A site that mixes greasy patches, charged side chains and exposed backbone poses a chemical problem: a binder must cover the nonpolar surface while making up for the water it strips from polar groups. The anti-CBASS protein Acb1 from Rhodovulum presents such a site, built mostly from loops and strands, and the binder here is a nanobody. All structures and binding outcomes below are computed rather than measured.

Target sequence: MDHTAGRCPFAAQRETHSGVHPLHLRRSILNREILRPVLRQLGLGTMPDDPHVTLAHSLAPVDWGLKVFAPDPHRIAITPQRPRFERGAAGGVDLVFGAPELEARWQALRDAGAVWDLPPFVPRVAFGPAPAELPSICFFAGPVLFGPEWRATPGCVGADAPHHPAKA

Starting nanobody: EVQLVESGGGVVQPGRSLRLSCAASGFTFSSSNMHWVRQAPGKGLEWIGWISYDGTTKYNPSLKSLVTISRDDSTNTLYLQMNSLRAEDTAIYYCARITRDYGSPFFLRWGKGTLVTVSS

Computed backbone of the complex, before any changes:
Amino acid sequence: MDHTAGRCPFAAQRETHSGVHPLHLRRSILNREILRPVLRQLGLGTMPDDPHVTLAHSLAPVDWGLKVFAPDPHRIAITPQRPRFERGAAGGVDLVFGAPELEARWQALRDAGAVWDLPPFVPRVAFGPAPAELPSICFFAGPVLFGPEWRATPGCVGADAPHHPAKA
Amino acid sequence: EVQLVESGGGVVQPGRSLRLSCAASGFTFSSSNMHWVRQAPGKGLEWIGWISYDGTTKYNPSLKSLVTISRDDSTNTLYLQMNSLRAEDTAIYYCARITRDYGSPFFLRWGKGTLVTVSS
Repeated sequence: MDHTAGRCPFAAQRETHSGVHPLHLRRSILNREILRPVLRQLGLGTMPDDPHVTLAHSLAPVDWGLKVFAPDPHRIAITPQRPRFERGAAGGVDLVFGAPELEARWQALRDAGAVWDLPPFVPRVAFGPAPAELPSICFFAGPVLFGPEWRATPGCVGADAPHHPAKA
Repeated sequence: EVQLVESGGGVVQPGRSLRLSCAASGFTFSSSNMHWVRQAPGKGLEWIGWISYDGTTKYNPSLKSLVTISRDDSTNTLYLQMNSLRAEDTAIYYCARITRDYGSPFFLRWGKGTLVTVSS
């Protein structure tokens, strides 16, 4: 719950459409039902509020007025390649897959000057607590319908933020 | 537990140089990309620069000639060298990284900051 944590000095609230700003781009999964077999495999009872992939995460600011940095307004459909599970940070689990369309978009953002401040890019969707043993087969077949790109504000955890069992 | 602790701030005269440190623990620093940002009183966040795990750097163009970011993976320490300081460089300086917790969206983690006051 945000009221119990320290105030985040880096929470960016962007109400503008131009200027030089950090860039955090996501695409949400619109046809969430395709994730239900994944949830069953992971022993998770709750669908994430907004299952998504991250295409840009750059605190290095970019010119939002340039076309390459504008959120793509179109939906896309993809067939995931070689879906698999990986352990995420803090005991979570990620659904990881190949998707040339997403990889090309990520690369275009990098070529235009955004940094990527996360581990090496591969399309992924984060889920809650990982089971003790990760399944060796992943039932994530697609097609996955992704919504338009949108600019996100990442969550924050400060130096004196407590360990929260309920976080975003 | 992940921790980022900035240090080296203080009161300095205009024209002088200052090196800030950020001690990191609780994660694999040598594989992490790191940022420096600052916030002057009453102002928004200003990004200073970034250093990748392989040492590649990028800087805010308005500060590029004045700052250098470096890292020492053997001591898990990030550095910000600032030169030719001016009154407008007065700010709280933070080191930051992006991470993920609890299978959630990526999170920005930052330290408590270290205050730099440039005053004659």

Residues are numbered sequentially along each chain, not by an antibody scheme. Every mutation is in the nanobody, and each mutant is built from and compared with the current lead, initially the starting design.

## His35Leu and Ala96Leu

The mutant combining His35Leu in CDR1 with Ala96Leu in CDR3 ranks worse. In the current lead, His35 rests against the target's Leu59 and hydrogen-bonds to its Asp117, while Ala96 has no consistent contact. Leucine cannot make that hydrogen bond, a plausible cost, but the mutant cannot be placed reliably on the target and either mutation could be responsible.

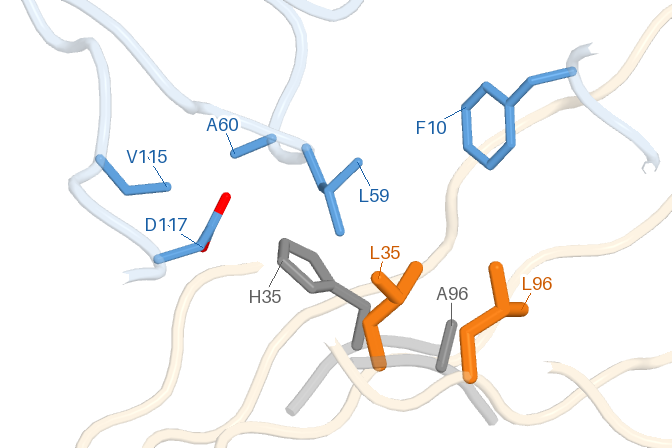
His35Leu and Ala96Leu, with old side chains in gray, new ones in orange, and target residues including Leu59 and Asp117 in blue. Here and below, any dashes link polar atoms that lie close in one sampled model; some don't hold up in repeat predictions, and the text doesn't count them.

## Phe106Val

With Phe106Val in CDR3, predicted binding is essentially unchanged, and the current lead stays. Valine loses the ring's contact with target Thr54 but still meets His57 and Leu118 and keeps the backbone hydrogen bond to Gly155. The large aromatic ring therefore seems to add little here.

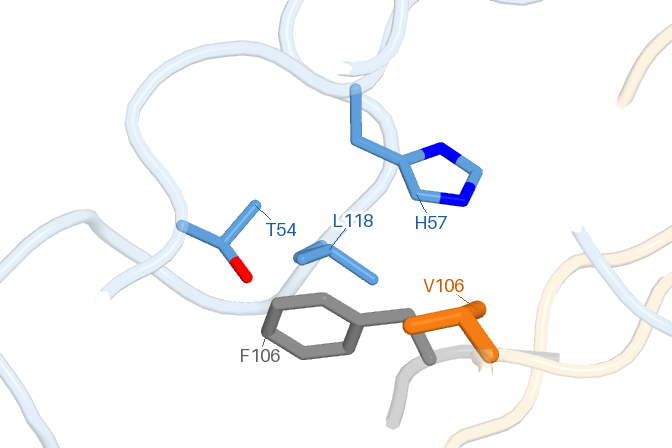
Phe106Val beside target Thr54, His57 and Leu118.

## Asn33Arg

Asn33Arg in CDR1 is predicted to impair binding. The asparagine hydrogen-bonds to the backbone of target Trp116 and lies against Asp117. An arginine near an aspartate might look attractive, yet no dependable binding arrangement emerges. The long side chain may not fit so close to the target's backbone.

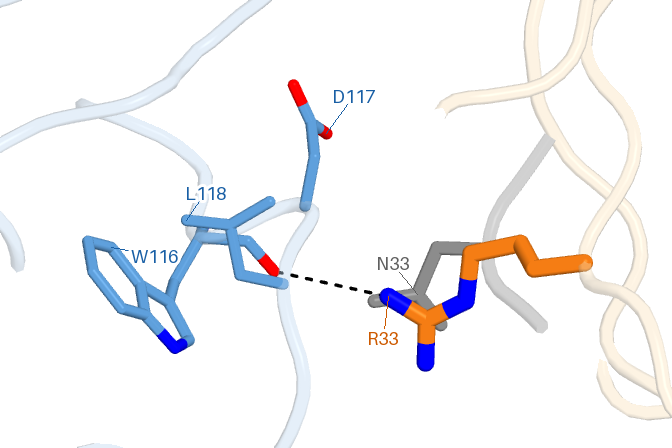
Asn33Arg beside target Trp116, Asp117 and Leu118.

## Asn33Trp and Leu108Met

Computed binding goes down when Asn33Trp is paired with Leu108Met in CDR3. In the current lead, Leu108 contacts target Phe10 and Cys156, and its backbone bonds to Gly155 and Val157. The mutant's placement is uncertain. Crowding at position 33 would agree with the arginine result, but the methionine's effect cannot be separated out.

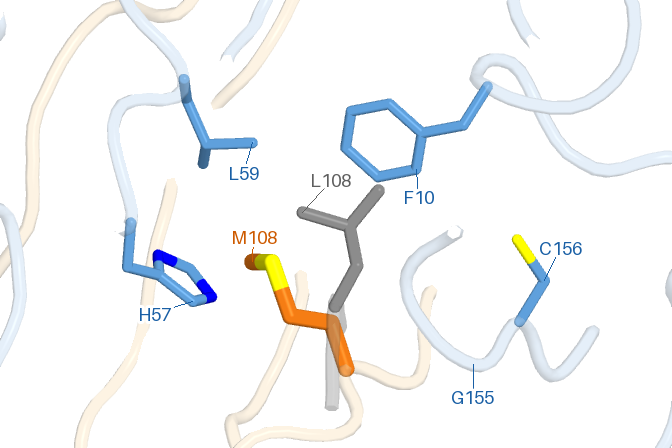
Leu108Met among target Phe10, His57, Leu59, Gly155 and Cys156.

## Phe106Glu

Phe106Glu improves the modelled interface, and this mutant becomes the current lead. Glutamate preserves the contacts with target His57 and Leu118 and the backbone bond to Gly155, while adding a salt bridge to Arg26 and a hydrogen bond to Thr54. Its carbon stem apparently supplies enough packing, and its carboxylate serves polar partners that phenylalanine cannot. Elsewhere, binder Tyr102 gains contact with target Gly91, and binder Arg100 loses a salt bridge to target Asp94.

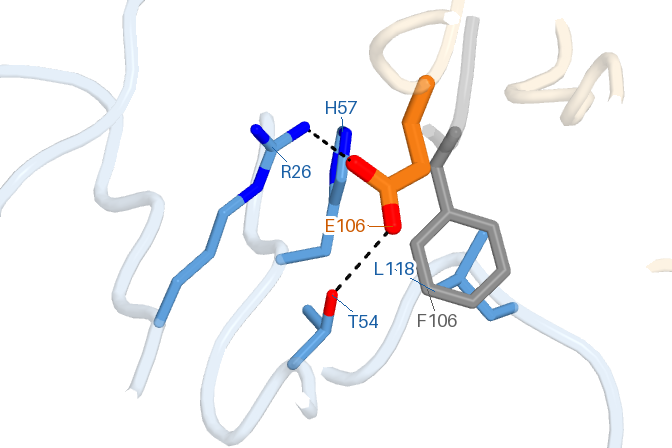
Phe106Glu with target Arg26, Thr54, His57 and Leu118.

## His35Lys

The His35Lys mutant ranks far worse. Lysine could in principle pair with target Asp117, but the prediction settles on no clear complex. Together with the earlier leucine mutant, this suggests that the position suits histidine's compact ring, which can hydrogen-bond to Asp117 while lying against target Leu59.

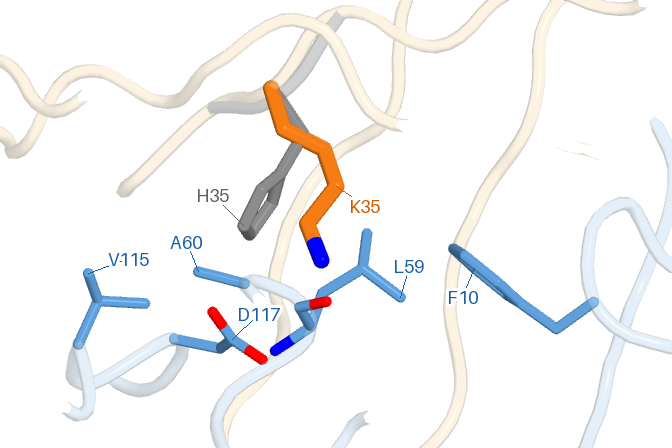
His35Lys laid onto the earlier design's pose, with target residues including Leu59 and Asp117.

## Glu106Leu

Predicted binding is sharply reduced by Glu106Leu. Leucine can form neither the salt bridge to target Arg26 nor the hydrogen bond to Thr54, and the mutant has no reliable placement. This supports a role for the carboxylate, although it does not fully explain the size of the drop, since nonpolar phenylalanine and valine both allow a defined complex.

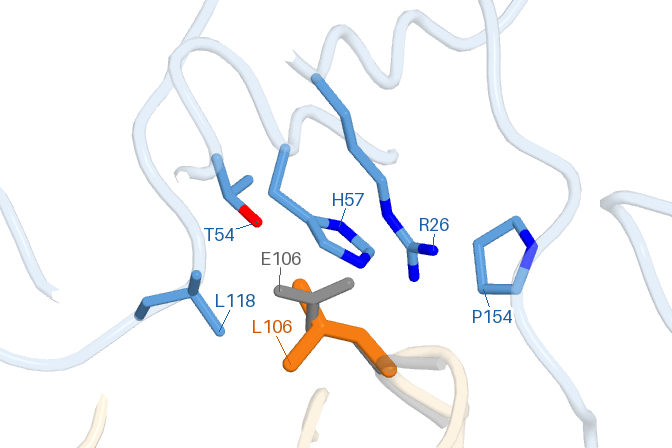
Glu106Leu with target Arg26, Thr54, His57, Leu118 and Pro154.

## Ile98Ala

Computed binding goes up with Ile98Ala in CDR3, and the mutation is carried forward. Isoleucine touches target His57, Asp117 and Leu118, whereas alanine keeps only Asp117. However, binder His35 now packs against target Asp117, binder Glu106 packs against target Thr54, and the charge of binder Arg100 no longer sits close to that of target Arg124. A smaller side chain may let its neighbours settle more comfortably.

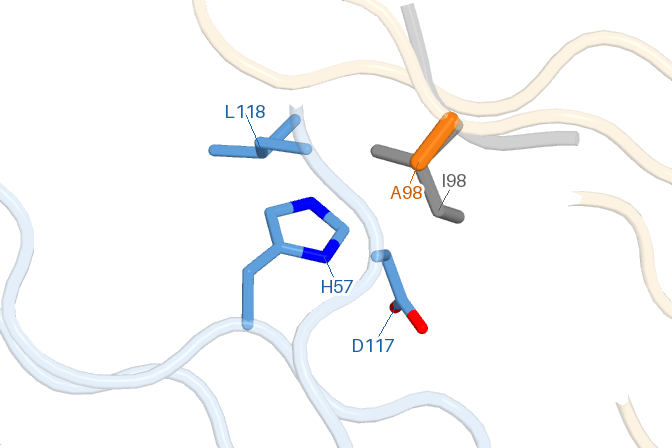
Ile98Ala beside target His57, Asp117 and Leu118.

## Lys58Leu

The modelled interface deteriorates with Lys58Leu in CDR2. Lysine lies along target Val115 and donates a hydrogen bond to the backbone of Gly113. Leucine loses that bond and only grazes Val115. Reach and a polar tip seem to matter more here than added hydrophobicity.

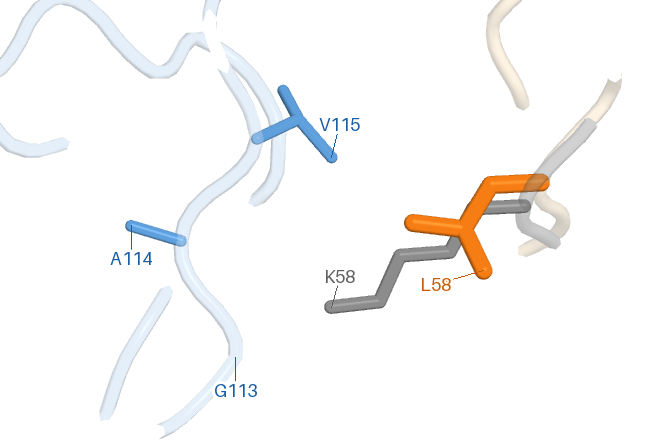
Lys58Leu beside target Gly113, Ala114 and Val115.

## Thr99Lys

Thr99Lys in CDR3 ranks worse. Threonine only brushes target Ala89 and Leu118, and lysine has just a faint contact with Leu118. The cost may be indirect, because binder Asn33 loses a hydrogen bond to the backbone of target Leu118.

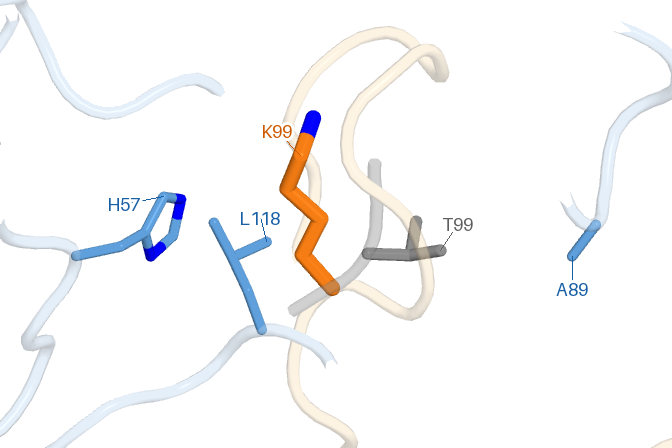
Thr99Lys near target His57, Ala89 and Leu118.

## Arg100Thr

Arg100Thr in CDR3 leaves predicted binding about the same and is not kept. In the current lead, arginine hydrogen-bonds to target Thr54 and leans on Arg124, while threonine merely skims Ala89. Arginine's contacts may be worth little on balance, perhaps because they place it beside another positive residue.

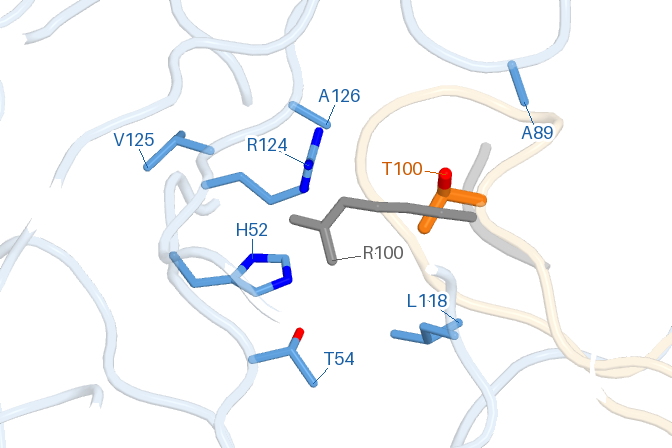
Arg100Thr with target residues including Thr54, Ala89 and Arg124.

## Arg100Ile and Glu106Pro

Together, Arg100Ile and Glu106Pro are predicted to impair binding. Isoleucine finds target Ala89 and Pro119. Proline meets target His24, Ala152 and Pro154 and keeps the backbone bond to Gly155, but gives up glutamate's links to Arg26 and Thr54. The nanobody shifts, moving its Tyr102 from target Ala90 and Gly91 to Leu118 and Arg124. Losing the carboxylate is a likely cost, though neither mutation is tested alone.

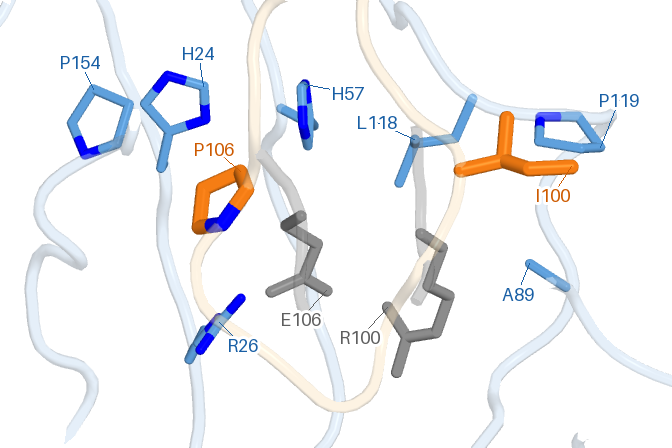
Arg100Ile and Glu106Pro with target residues including His24, Arg26, Ala89 and Pro119.

## Arg100Thr and Gly103Ser

Computed binding goes down steeply when Arg100Thr is combined with Gly103Ser in CDR3. Threonine now contacts target Pro119, and serine grazes Ala126, where glycine has no lasting contact. The nanobody again shifts, with the same relocation of its Tyr102, and its His35 stops packing against target Asp117.

Because Arg100Thr alone is neutral, the result points to Gly103Ser, by itself or in this pairing. Glycine may permit a loop shape that serine disfavors.

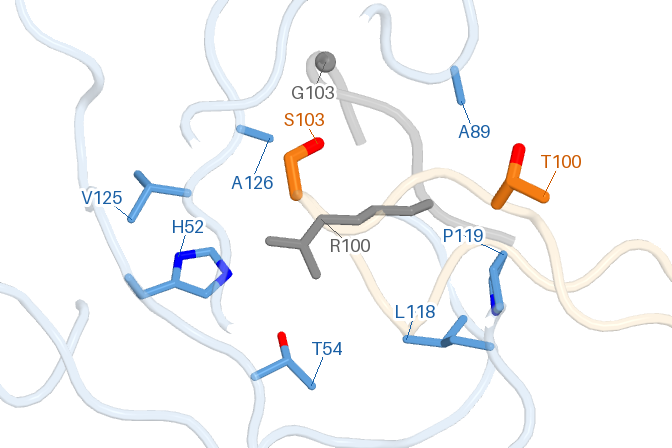
Arg100Thr and Gly103Ser with target residues including Ala89, Pro119 and Ala126.

## Arg100Tyr and Pro105Gly

Predicted binding is improved by Arg100Tyr with Pro105Gly, and both CDR3 mutations enter the current lead. Tyrosine gives up the hydrogen bond to target Thr54 but spreads across Leu118, Pro119 and Arg124. Glycine, like proline, hardly touches target Arg26, and it also brushes His52.

Elsewhere, binder Trp50 gains a hydrogen bond to the backbone of target Trp116, binder Glu106 gains one to target His24, and binder Leu108 reaches target Leu59. Either the ring's packing or a more flexible loop could underlie the gain.

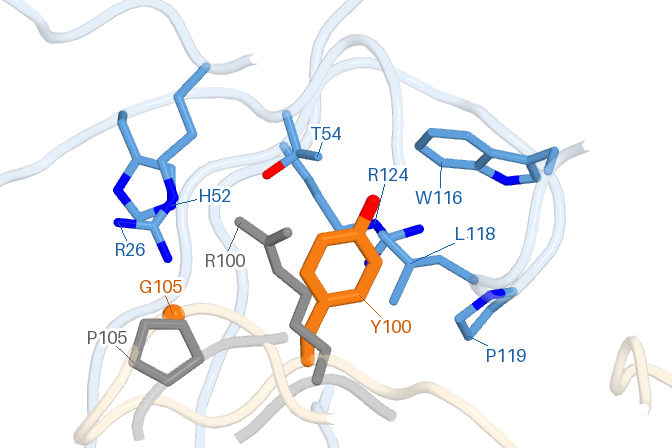
Arg100Tyr and Pro105Gly with target residues including Arg26, His52, Leu118, Pro119 and Arg124.

## Asn33Pro and Tyr100Arg

The mutant carrying Asn33Pro and Tyr100Arg ranks better and becomes the current lead. Proline gives up asparagine's hydrogen bonds to the backbone of target Trp116 and Leu118, and sits against Asp117 and Leu118. The restored arginine loses tyrosine's contacts with target Leu118 and Pro119 and puts a like charge near Arg124, while binder Glu106 loses a hydrogen bond to target His52.

These contacts do not explain the improvement. Compact, rigid proline may steady CDR1, but the two mutations' effects cannot be separated.

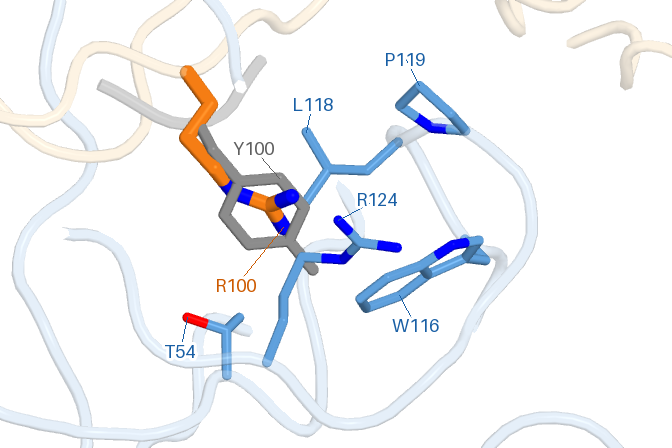
Tyr100Arg with target Thr54, Trp116, Leu118, Pro119 and Arg124.

## The resulting design

The best design overall carries Asn33Pro, Ile98Ala, Pro105Gly and Phe106Glu. It ranks far better than the start, and its interface is predicted with confidence.

Final sequence: EVQLVESGGGVVQPGRSLRLSCAASGFTFSSSPMHWVRQAPGKGLEWIGWISYDGTTKYNPSLKSLVTISRDDSTNTLYLQMNSLRAEDTAIYYCARATRDYGSGEFLRWGKGTLVTVSS

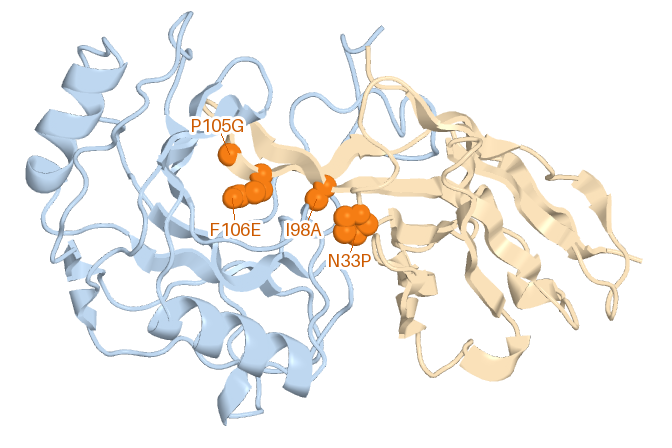
The whole final complex, with the target in pale blue, the binder in pale orange, and side chains that differ from the start as orange spheres.

## What this target wants from a binder

The predictions favor well-placed polar groups at three binder positions. Glutamate at 106 engages target Arg26, Thr54 and His24, histidine at 35 bonds to target Asp117, and lysine at 58 reaches the backbone of target Gly113.

Aromatic and aliphatic residues supply the surrounding packing, though none of the following is varied alone. Binder Trp47 covers target Leu59 to Pro61, Trp50 meets target Val115, and Tyr102 lies along target Ala126 to Pro129. Binder Phe107, Leu108 and Trp110 gather around target Cys156.

The predictions also favor compact residues in the binder's loops: alanine at 98, glycine at 103 and, on evidence from paired mutations only, proline at 33 and glycine at 105. Position 100 appears tolerant, accepting arginine, threonine or tyrosine in suitable settings. They disfavor bulky residues at 33, lysine at 35 or 99, and nonpolar replacements for the polar side chains at 58 and 106, and probably at 35.